Scientist: The target is the molybdopterin synthase sulfur carrier subunit of Amphibalanus amphitrite: MPAAADVTLLLFAKARELVGSPQVSVSVPTECSGAELRELLVQTYPQLATLQGTFILAVNQRYLEADESVTIRRGDEVAVIPPISGADPNRDLGRSGHRSRAADAAVDP

The starting binder is a nanobody, numbered sequentially along its chain: QVQLVESGGGLVQAEGSLRLSCLVSGDIPAAYLLGWYRQAPGKQREFVARITASGDTTYADSVRGRFTISKDNSKKTLYLQMGSLQPEDTAVYYCRLLSAASYWGQGTQVTVSS

The predicted pose of the binder on its target:
């Protein structure tokens, strides 16, 4: 039995410019890997192809690694975050338990 | 809405070759991934290879160089050409179409004897 989830796709910086909207509603599989989701989104929005391999995905403000499996639910937010110039904004000084977080990277549109 | 039927599994000697097929029927979306996964007894199902609608391929490290994924759009068929087979390749192989939804085939057994 197939399963899909309608989510909000949040588009930042160059991704927003290429798609032409800060967000869109999209149906995605409820279970997939980060790499699978990336490839599906680029097929759905071919404009993102110029960023393929450089943008970061996040689900509900948590970075999604390429080999990581995720469960996505209706109403979740999936963010497409192109790299920003300069220092990595999610590098936190002195906090070993504070790893990468999509919210830190996503604030730069 | 989408059905997937694998075929081509069987018993093969180590270092042998085998070609799996997966017939895809139903309403195929414009954006999708087609892929092969496998599950050995007592292990979790693992990714083997996938191909995009436009033909871009990705392989698991364990099969890169030995397996080739391809598709024939006119026949709606996904293929996995498996070469240099080893006993550790023994598994049930599943075809998957992933789009906004996920569809799985019933699986085909591949057994590699030493």
């Amino acid at each position: 039995m197939p399963a899909a989830a309608d989510v909000t796709l949040l588009l930042f910086a160059k991704a927003r410019e290429l798609v032409g909207s800060p967000q869109v509603s999209v149906s995605v599989p409820t279970e997939c890997s980060g790499a699978e989701l990336r490839e599906l989104l680029v097929q759905t929005y071919p404009q993102l192809a110029t960023l393929q391999g450089t943008f970061i995905l996040a689900v509900n403000q948590r970075y999604l690694e390429a080999d990581e499996s995720v469960t996505i639910r209706r109403g979740d937010e999936v963010a497409v975050i192109p790299p920003i110039s300069g220092a990595d904004p999610n590098r936190d000084l002195g906090r070993s338990g504070h790893r990468s977080r999509a919210a830190d990277a996503a604030v730069d549109p | 809405q989408v059905q997937l039927v694998e075929s081509g599994g069987g018993l093969v000697q180590a270092e042998g070759s085998l070609r799996l097929s997966c017939l895809v029927s139903g309403d195929i979306p414009a954006a999708y991934l087609l892929g092969w996964y496998r599950q050995a007894p007592g292990k979790q199902r693992e990714f083997v290879a996938r191909i995009t609608a436009s033909g871009d391929t990705t392989y698991a490290d364990s099969v890169r160089g030995r397996f080739t994924i391809s598709k024939d759009n006119s026949k709606k068929t996904l293929y996995l050409q498996m070469g240099s087979l080893q006993p550790e390749d023994t598994a049930v192989y599943y075809c998957r179409l992933l789009s906004a939804a996920s569809y799985w085939g019933q699986g085909t057994q591949v057994t590699v004897s030493s």

Colleague: All structures and binding effects here are computational predictions, with no experimental measurements behind them.

Scientist: What does Ser102→Arg do in the binder's CDR3?

Colleague: Predicted binding is essentially unchanged, so the starting design remains the template, the design each new step builds on. The serine only grazes target Pro2 and Ala3, whereas the longer, positively charged arginine lies against target Glu31 and forms a salt bridge with it. The cost of pulling these charges away from water may offset their attraction.

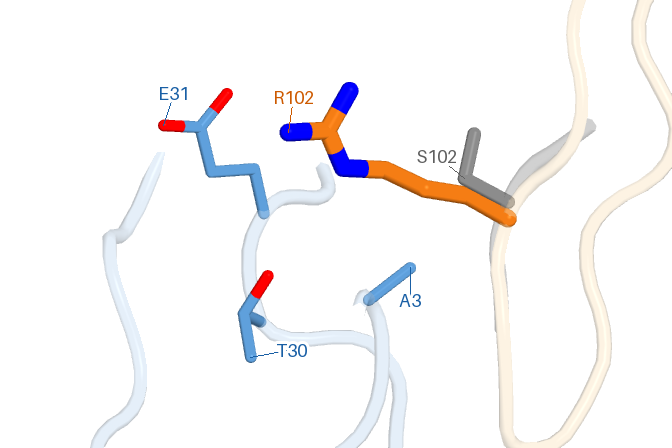
Ser102→Arg near target Ala3, Thr30 and Glu31, with the old side chain gray, the new one orange and target residues blue. These views use one predicted model apiece and draw its polar contacts as dashes; some don't hold up in repeat predictions, and the text doesn't count them.

Scientist: What about Leu33→Ile + Leu98→Tyr, in CDR1 and CDR3?

Colleague: Predicted binding is reduced, and the template stays. Binder Leu33 rests against Glu36, Glu39 and Leu40 on a target helix, while binder Leu98 meets target Pro29, Glu36 and Leu40. The variant cannot be placed reliably on the target, so its contacts are unknown. Isoleucine branches closer to the backbone and tyrosine is bulkier, and either could upset the packing around target Leu40.

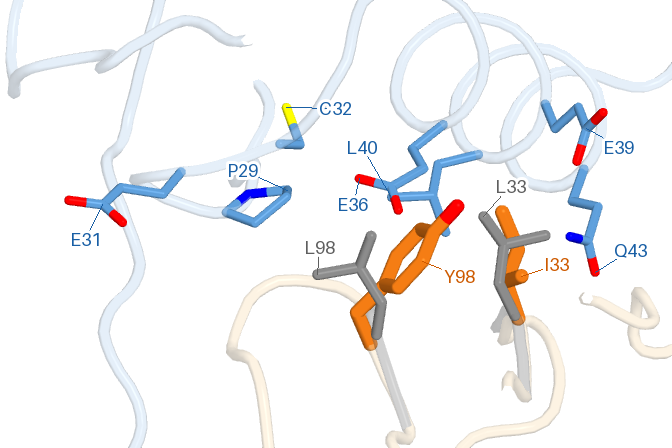
Leu33→Ile + Leu98→Tyr overlaid on the template pose, near target Pro29, Glu36, Glu39 and Leu40.

Scientist: How does Leu33→Trp + Arg50→Asn + Thr58→Gly + Leu98→Lys fare?

Colleague: It is predicted to be deleterious and is dropped. In the template's CDR2, Arg50 makes a salt bridge to target Glu39, which binder Thr58 only brushes. The variant, whose position is uncertain, removes that positive charge and puts a large ring and a charged chain where the leucines pack. Any of these could be responsible.

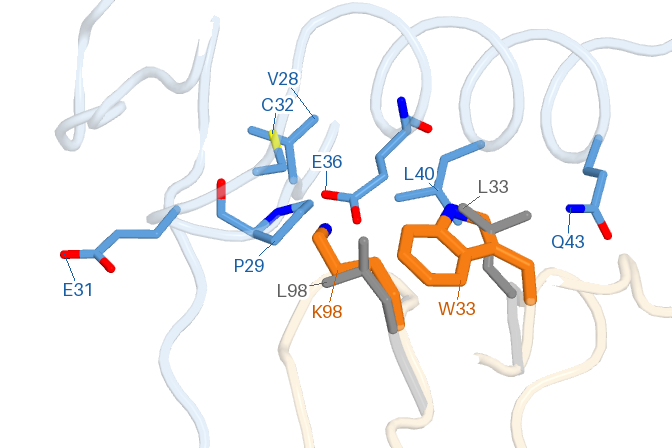
Leu33→Trp + Leu98→Lys overlaid on the template pose, near target Pro29, Glu36, Leu40 and Gln43.

Scientist: And Tyr32→Leu + Ser99→Met, in CDR1 and CDR3?

Colleague: The pair is predicted to diminish binding, so neither is kept. Binder Tyr32 has a backbone hydrogen bond with target Gln43, and binder Ser99 lightly touches target Pro29 and Leu40. No dependable arrangement emerges for the variant. Leucine might support the loop differently, or methionine might need more room than serine leaves.

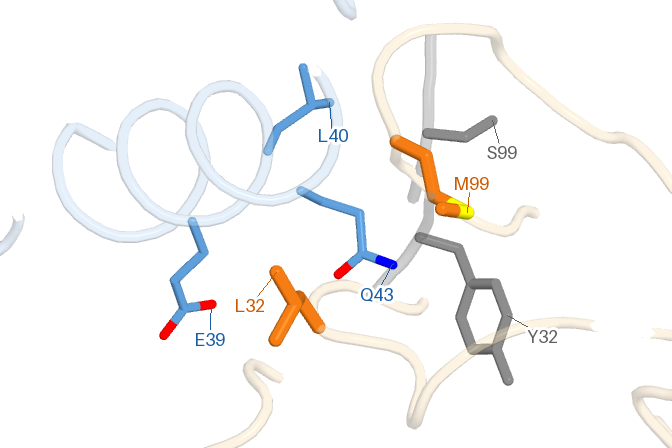
Tyr32→Leu + Ser99→Met with target Glu39, Leu40 and Gln43.

Scientist: What happens with Leu98→Val + Ser102→Ile, both in CDR3?

Colleague: Predicted binding is reduced, and the template holds. Valine is shorter than leucine and may fail to span target Pro29, Glu36 and Leu40, while isoleucine adds a hydrophobic group near the target's N-terminus. Without a trustworthy model of the complex, these remain guesses.

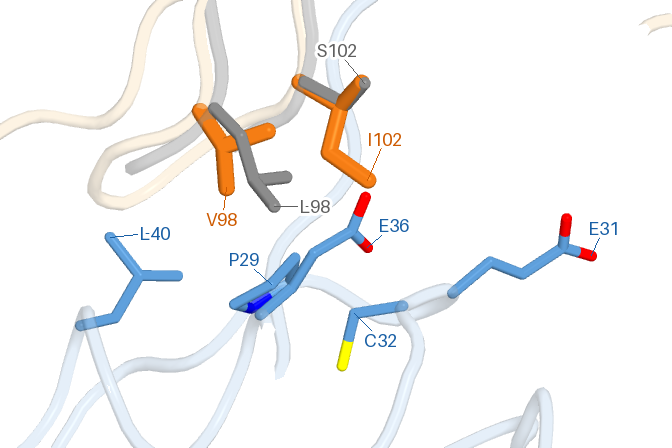
Leu98→Val + Ser102→Ile overlaid on the template pose, near target Pro29, Glu31, Glu36 and Leu40.

Scientist: What comes of Leu33→Phe + Ala53→Ser + Thr58→Lys + Ser102→Asp?

Colleague: This step is predicted to be deleterious and is set aside. In the template, Ala53 of CDR2 has a backbone hydrogen bond with target Gln43, but the variant's contacts are unresolved. Phenylalanine might crowd the helix where binder Leu33 fits, and aspartate might be repelled by target Glu31. The effects cannot be separated.

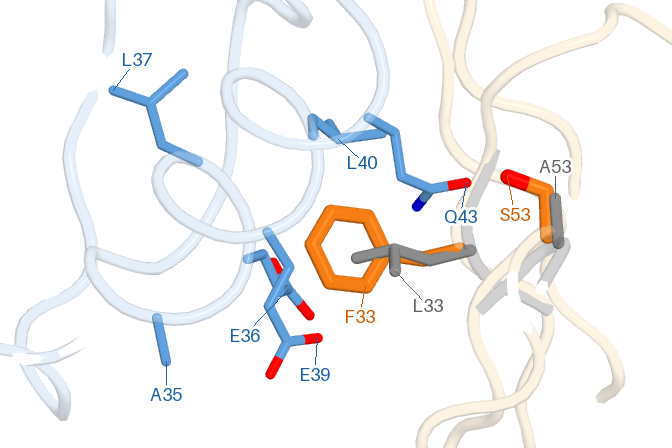
Leu33→Phe + Ala53→Ser overlaid on the template pose, near target Glu36, Glu39, Leu40 and Gln43.

Scientist: How about Leu33→Arg + Ser102→Ala?

Colleague: It is predicted to diminish binding and is not adopted. Arginine might seem suited to target Glu36 and Glu39, yet no convincing complex results. Glutamates also have nonpolar stems, and binder Leu33 may suit those and target Leu40 better than a charge does. The alanine could contribute too.

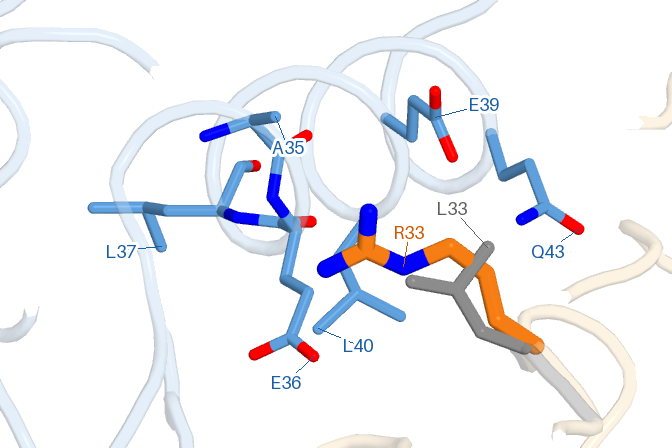
Leu33→Arg overlaid on the template pose, near target Glu36, Glu39 and Leu40.

Scientist: What is the effect of Thr52→Ala + Thr58→Trp + Ser99→Gly + Ser102→Asp?

Colleague: Predicted binding is reduced, leaving the template as it is. The original residues all touch the target only lightly, with Thr52 of CDR2 beside target Glu39 and Gln43. The variant has no clear placement. Tryptophan's bulk, glycine's flexibility, aspartate's charge and the loss of threonine's hydroxyl are all possible causes.

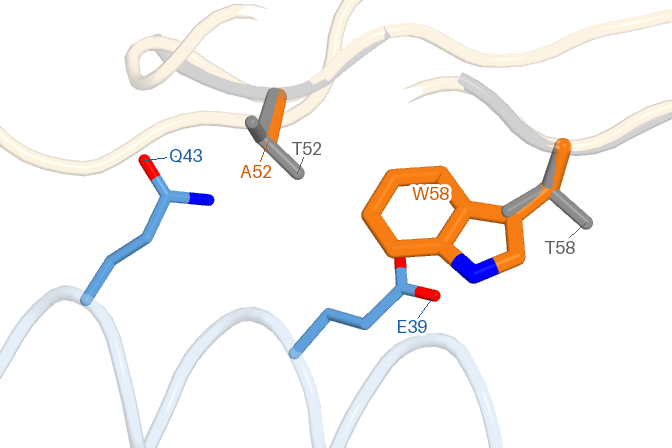
Thr52→Ala + Thr58→Trp overlaid on the template pose, near target Glu39 and Gln43.

Scientist: And Leu98→Ile alone?

Colleague: That change is predicted to be deleterious, so leucine stays. Its packing on target Pro29, Glu36 and Leu40 gives way to an uncertain complex. Since the two residues have the same size and similar hydrophobicity, the result suggests that this spot is sensitive to side-chain shape.

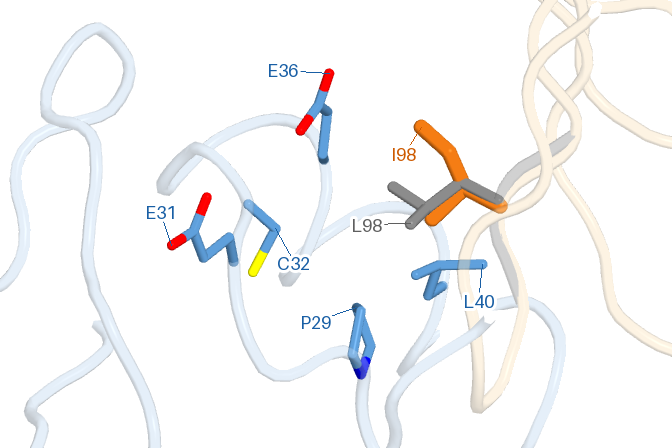
Leu98→Ile overlaid on the template pose, near target Pro29, Glu36 and Leu40.

Scientist: What does Thr52→Asn do in CDR2?

Colleague: It is predicted to boost binding greatly, and this variant becomes the template. Both threonine and asparagine only skim target Glu39 and Gln43 here, so the contacts do not explain so large a gain. Asparagine's amide reaches farther and can donate and accept hydrogen bonds, which plausibly suits these polar neighbors.

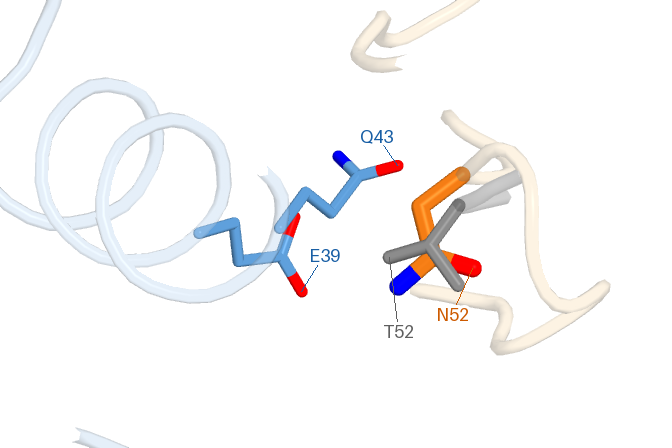
Thr52→Asn with target Glu39 and Gln43.

Scientist: How does Ala101→Glu + Ser102→Arg fare in CDR3?

Colleague: Predicted binding is improved, and both changes join the template. Binder position 101 stays in faint contact with target Ala3 and Ala4. Where the serine just reaches target Ala3, Arg102 packs against target Glu31 and hydrogen-bonds to its backbone, although binder Arg96 loses its own bond to that backbone. Ser102→Arg alone is predicted to be neutral in the starting design, so the gain may depend on binder Glu101, the Asn52 background or both.

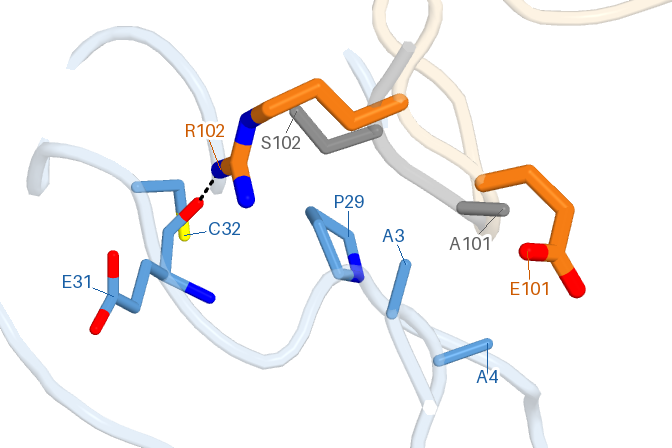
Ala101→Glu + Ser102→Arg with target Ala3, Ala4, Pro29, Glu31 and Cys32.

Scientist: What about Tyr32→Asn + Leu98→Asn?

Colleague: Predicted binding is sharply reduced, and both are discarded. The variant finds no well-defined position on the target. A short polar amide is probably a poor substitute for leucine against target Pro29 and Leu40, and replacing the tyrosine may unsettle the backbone bond with target Gln43.

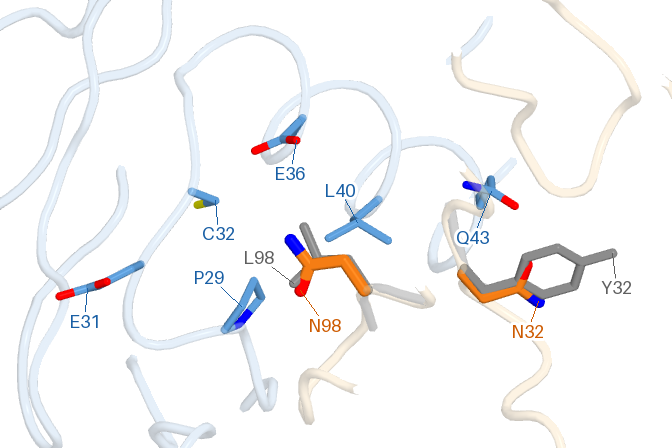
Tyr32→Asn + Leu98→Asn overlaid on the template pose, near target Pro29, Glu36, Leu40 and Gln43.

Scientist: And Tyr32→His by itself?

Colleague: It is predicted to diminish binding, so tyrosine remains. Histidine keeps the backbone hydrogen bond with target Gln43, but binder Asn52, which in the current template packs against that glutamine, no longer does. The larger tyrosine ring may help arrange CDR1 and CDR2 around it.

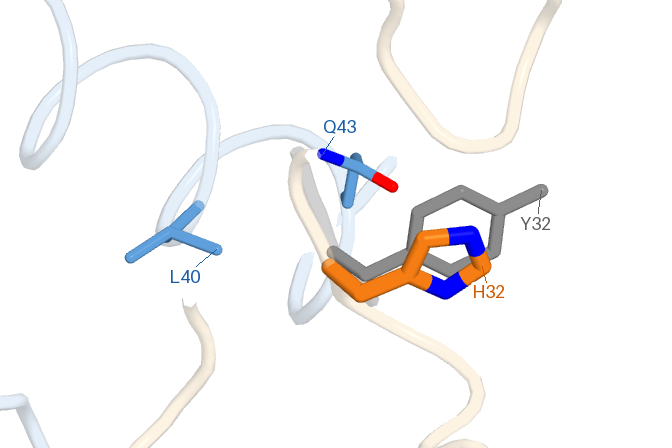
Tyr32→His with target Leu40 and Gln43.

Scientist: What happens with Glu101→Ala, restoring the original residue?

Colleague: The reversal is predicted to be deleterious, and the template keeps Glu101. Glutamate grazes target Ala3 and Ala4, and alanine only Ala3. This step isolates a contribution from glutamate in this background, though such marginal contacts hardly explain it. An effect on the loop's shape or charge balance is possible.

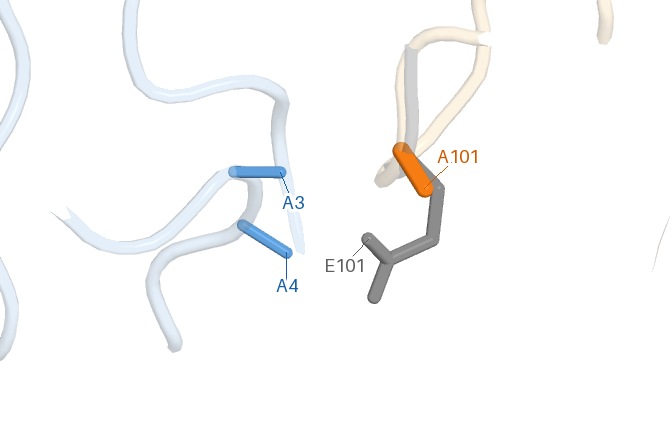
Glu101→Ala with target Ala3 and Ala4.

Scientist: What comes of Ala30→Ser + Asp56→Ser + Tyr59→Ile + Tyr103→Trp, spread across the CDRs?

Colleague: The set is predicted to be beneficial and is carried into the template. Binder position 30 brushes target Gln43 before and after, and the others have no consistent target contact in either form, so the contacts offer no explanation. Removing aspartate's charge might help against an acidic surface, but no single change can take the credit.

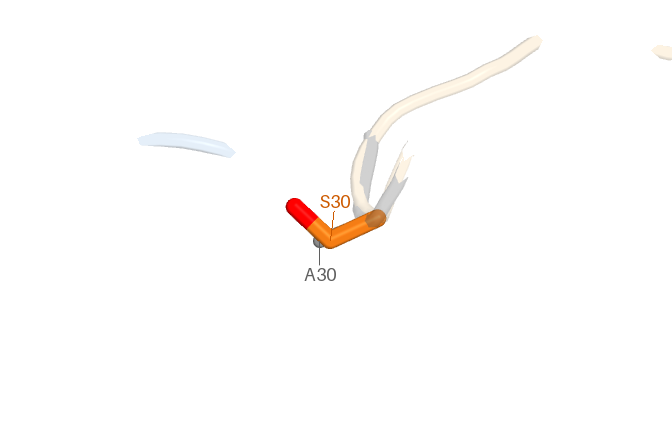
Ala30→Ser, with no target residue close enough to be drawn.

Scientist: How about Ala53→Ile + Ser54→Val + Thr58→Val + Arg102→Lys?

Colleague: Predicted binding is reduced, so the template stands. Binder Ile53 keeps the backbone bond with target Gln43 and adds packing there, but binder Asn52 loses its own packing on that residue, and Val54 gives up serine's light touch. Binder position 58 still just reaches target Glu39. Lysine only grazes target Glu31, without arginine's packing or backbone bond, which suggests that positive charge alone does not secure that contact.

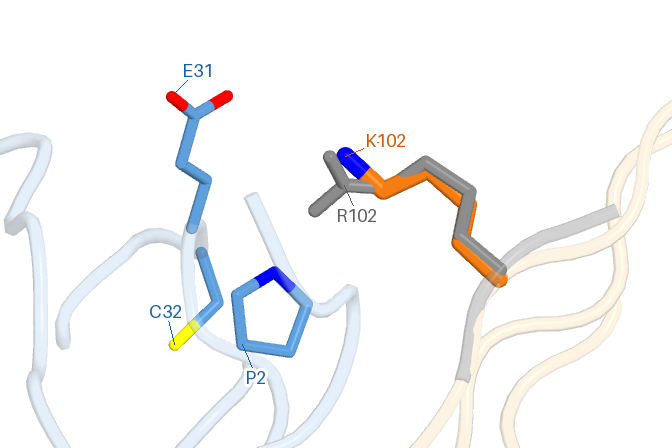
Arg102→Lys with target Pro2, Glu31 and Cys32.

Scientist: What is the effect of Ala53→Met + Arg102→Gln?

Colleague: The pair is predicted to diminish binding greatly and is not retained. Methionine keeps the backbone bond and gains packing on target Gln43, but binder Asn52 loses a hydrogen bond that it makes to target Glu39 in the template. Glutamine lets go of target Glu31 and finds no steady partner. Both the missing arginine and crowding beside Asn52 may matter.

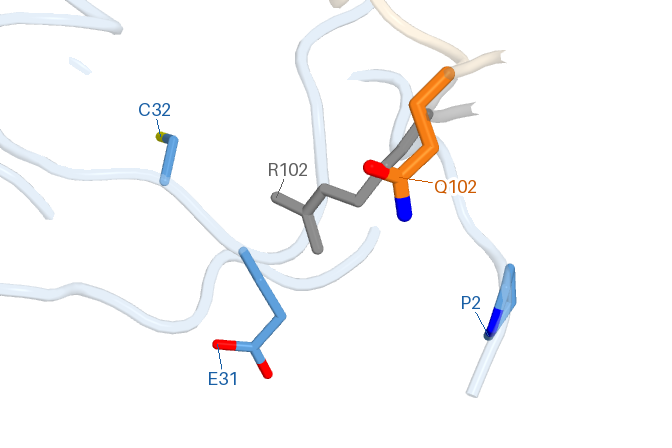
Arg102→Gln with target Pro2, Glu31 and Cys32.

Scientist: What does Ser99→His do in CDR3?

Colleague: It is predicted to be strongly deleterious, so serine stays. Serine makes only glancing contact with target Pro29 and Leu40, yet the histidine variant cannot be positioned reliably. There may be too little room for a ring next to binder Leu98, so a light contact need not mean a tolerant position.

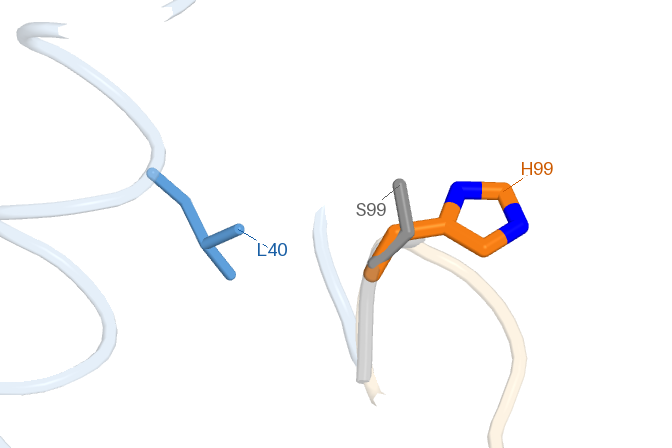
Ser99→His overlaid on the template pose, near target Leu40.

Scientist: Which design is best overall?

Colleague: It carries Ala30→Ser + Thr52→Asn + Asp56→Ser + Tyr59→Ile + Ala101→Glu + Ser102→Arg + Tyr103→Trp. Predicted binding is greatly improved over the start, and the interface is modelled with confidence. Its sequence is: QVQLVESGGGLVQAEGSLRLSCLVSGDIPSAYLLGWYRQAPGKQREFVARINASGSTTIADSVRGRFTISKDNSKKTLYLQMGSLQPEDTAVYYCRLLSAERWWGQGTQVTVSS

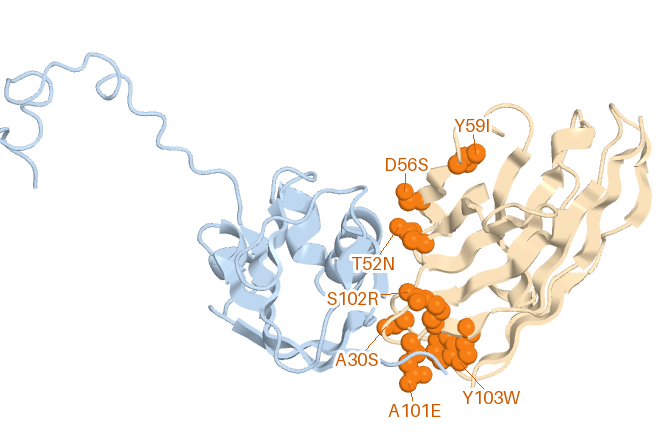
The final complex, with the target pale blue, the binder pale orange and side chains that differ from the start as orange spheres.

Scientist: What does this target want from a binder?

Colleague: The predictions favor a closely fitted hydrophobic center with polar partners around it. Binder Leu33 and Leu98 cover target Leu40 and its neighbors, while binder Ala100 rests on target Ser27 and Val28. Arginines meet the acidic residues: binder Arg50 and Arg96 form salt bridges with target Glu39 and Glu36, respectively, and binder Arg102 holds target Glu31 through packing and a bond to its backbone.

The predictions also favor a small amide at binder position 52, where asparagine hydrogen-bonds to target Glu39 and packs against target Gln43. That glutamine is further held by packing from binder Ala31 and by backbone bonds with binder Tyr32 and Ala53. Tyrosine is preferred to histidine at binder position 32, and glutamate to alanine at 101.

The clearest things to avoid in the binder are reshaping Leu98, even to isoleucine, and putting histidine in place of the small Ser99. Replacing Leu33, Arg50 or Arg102 and enlarging Ala53 also accompany reduced predicted binding, though those changes appear only in combination with others.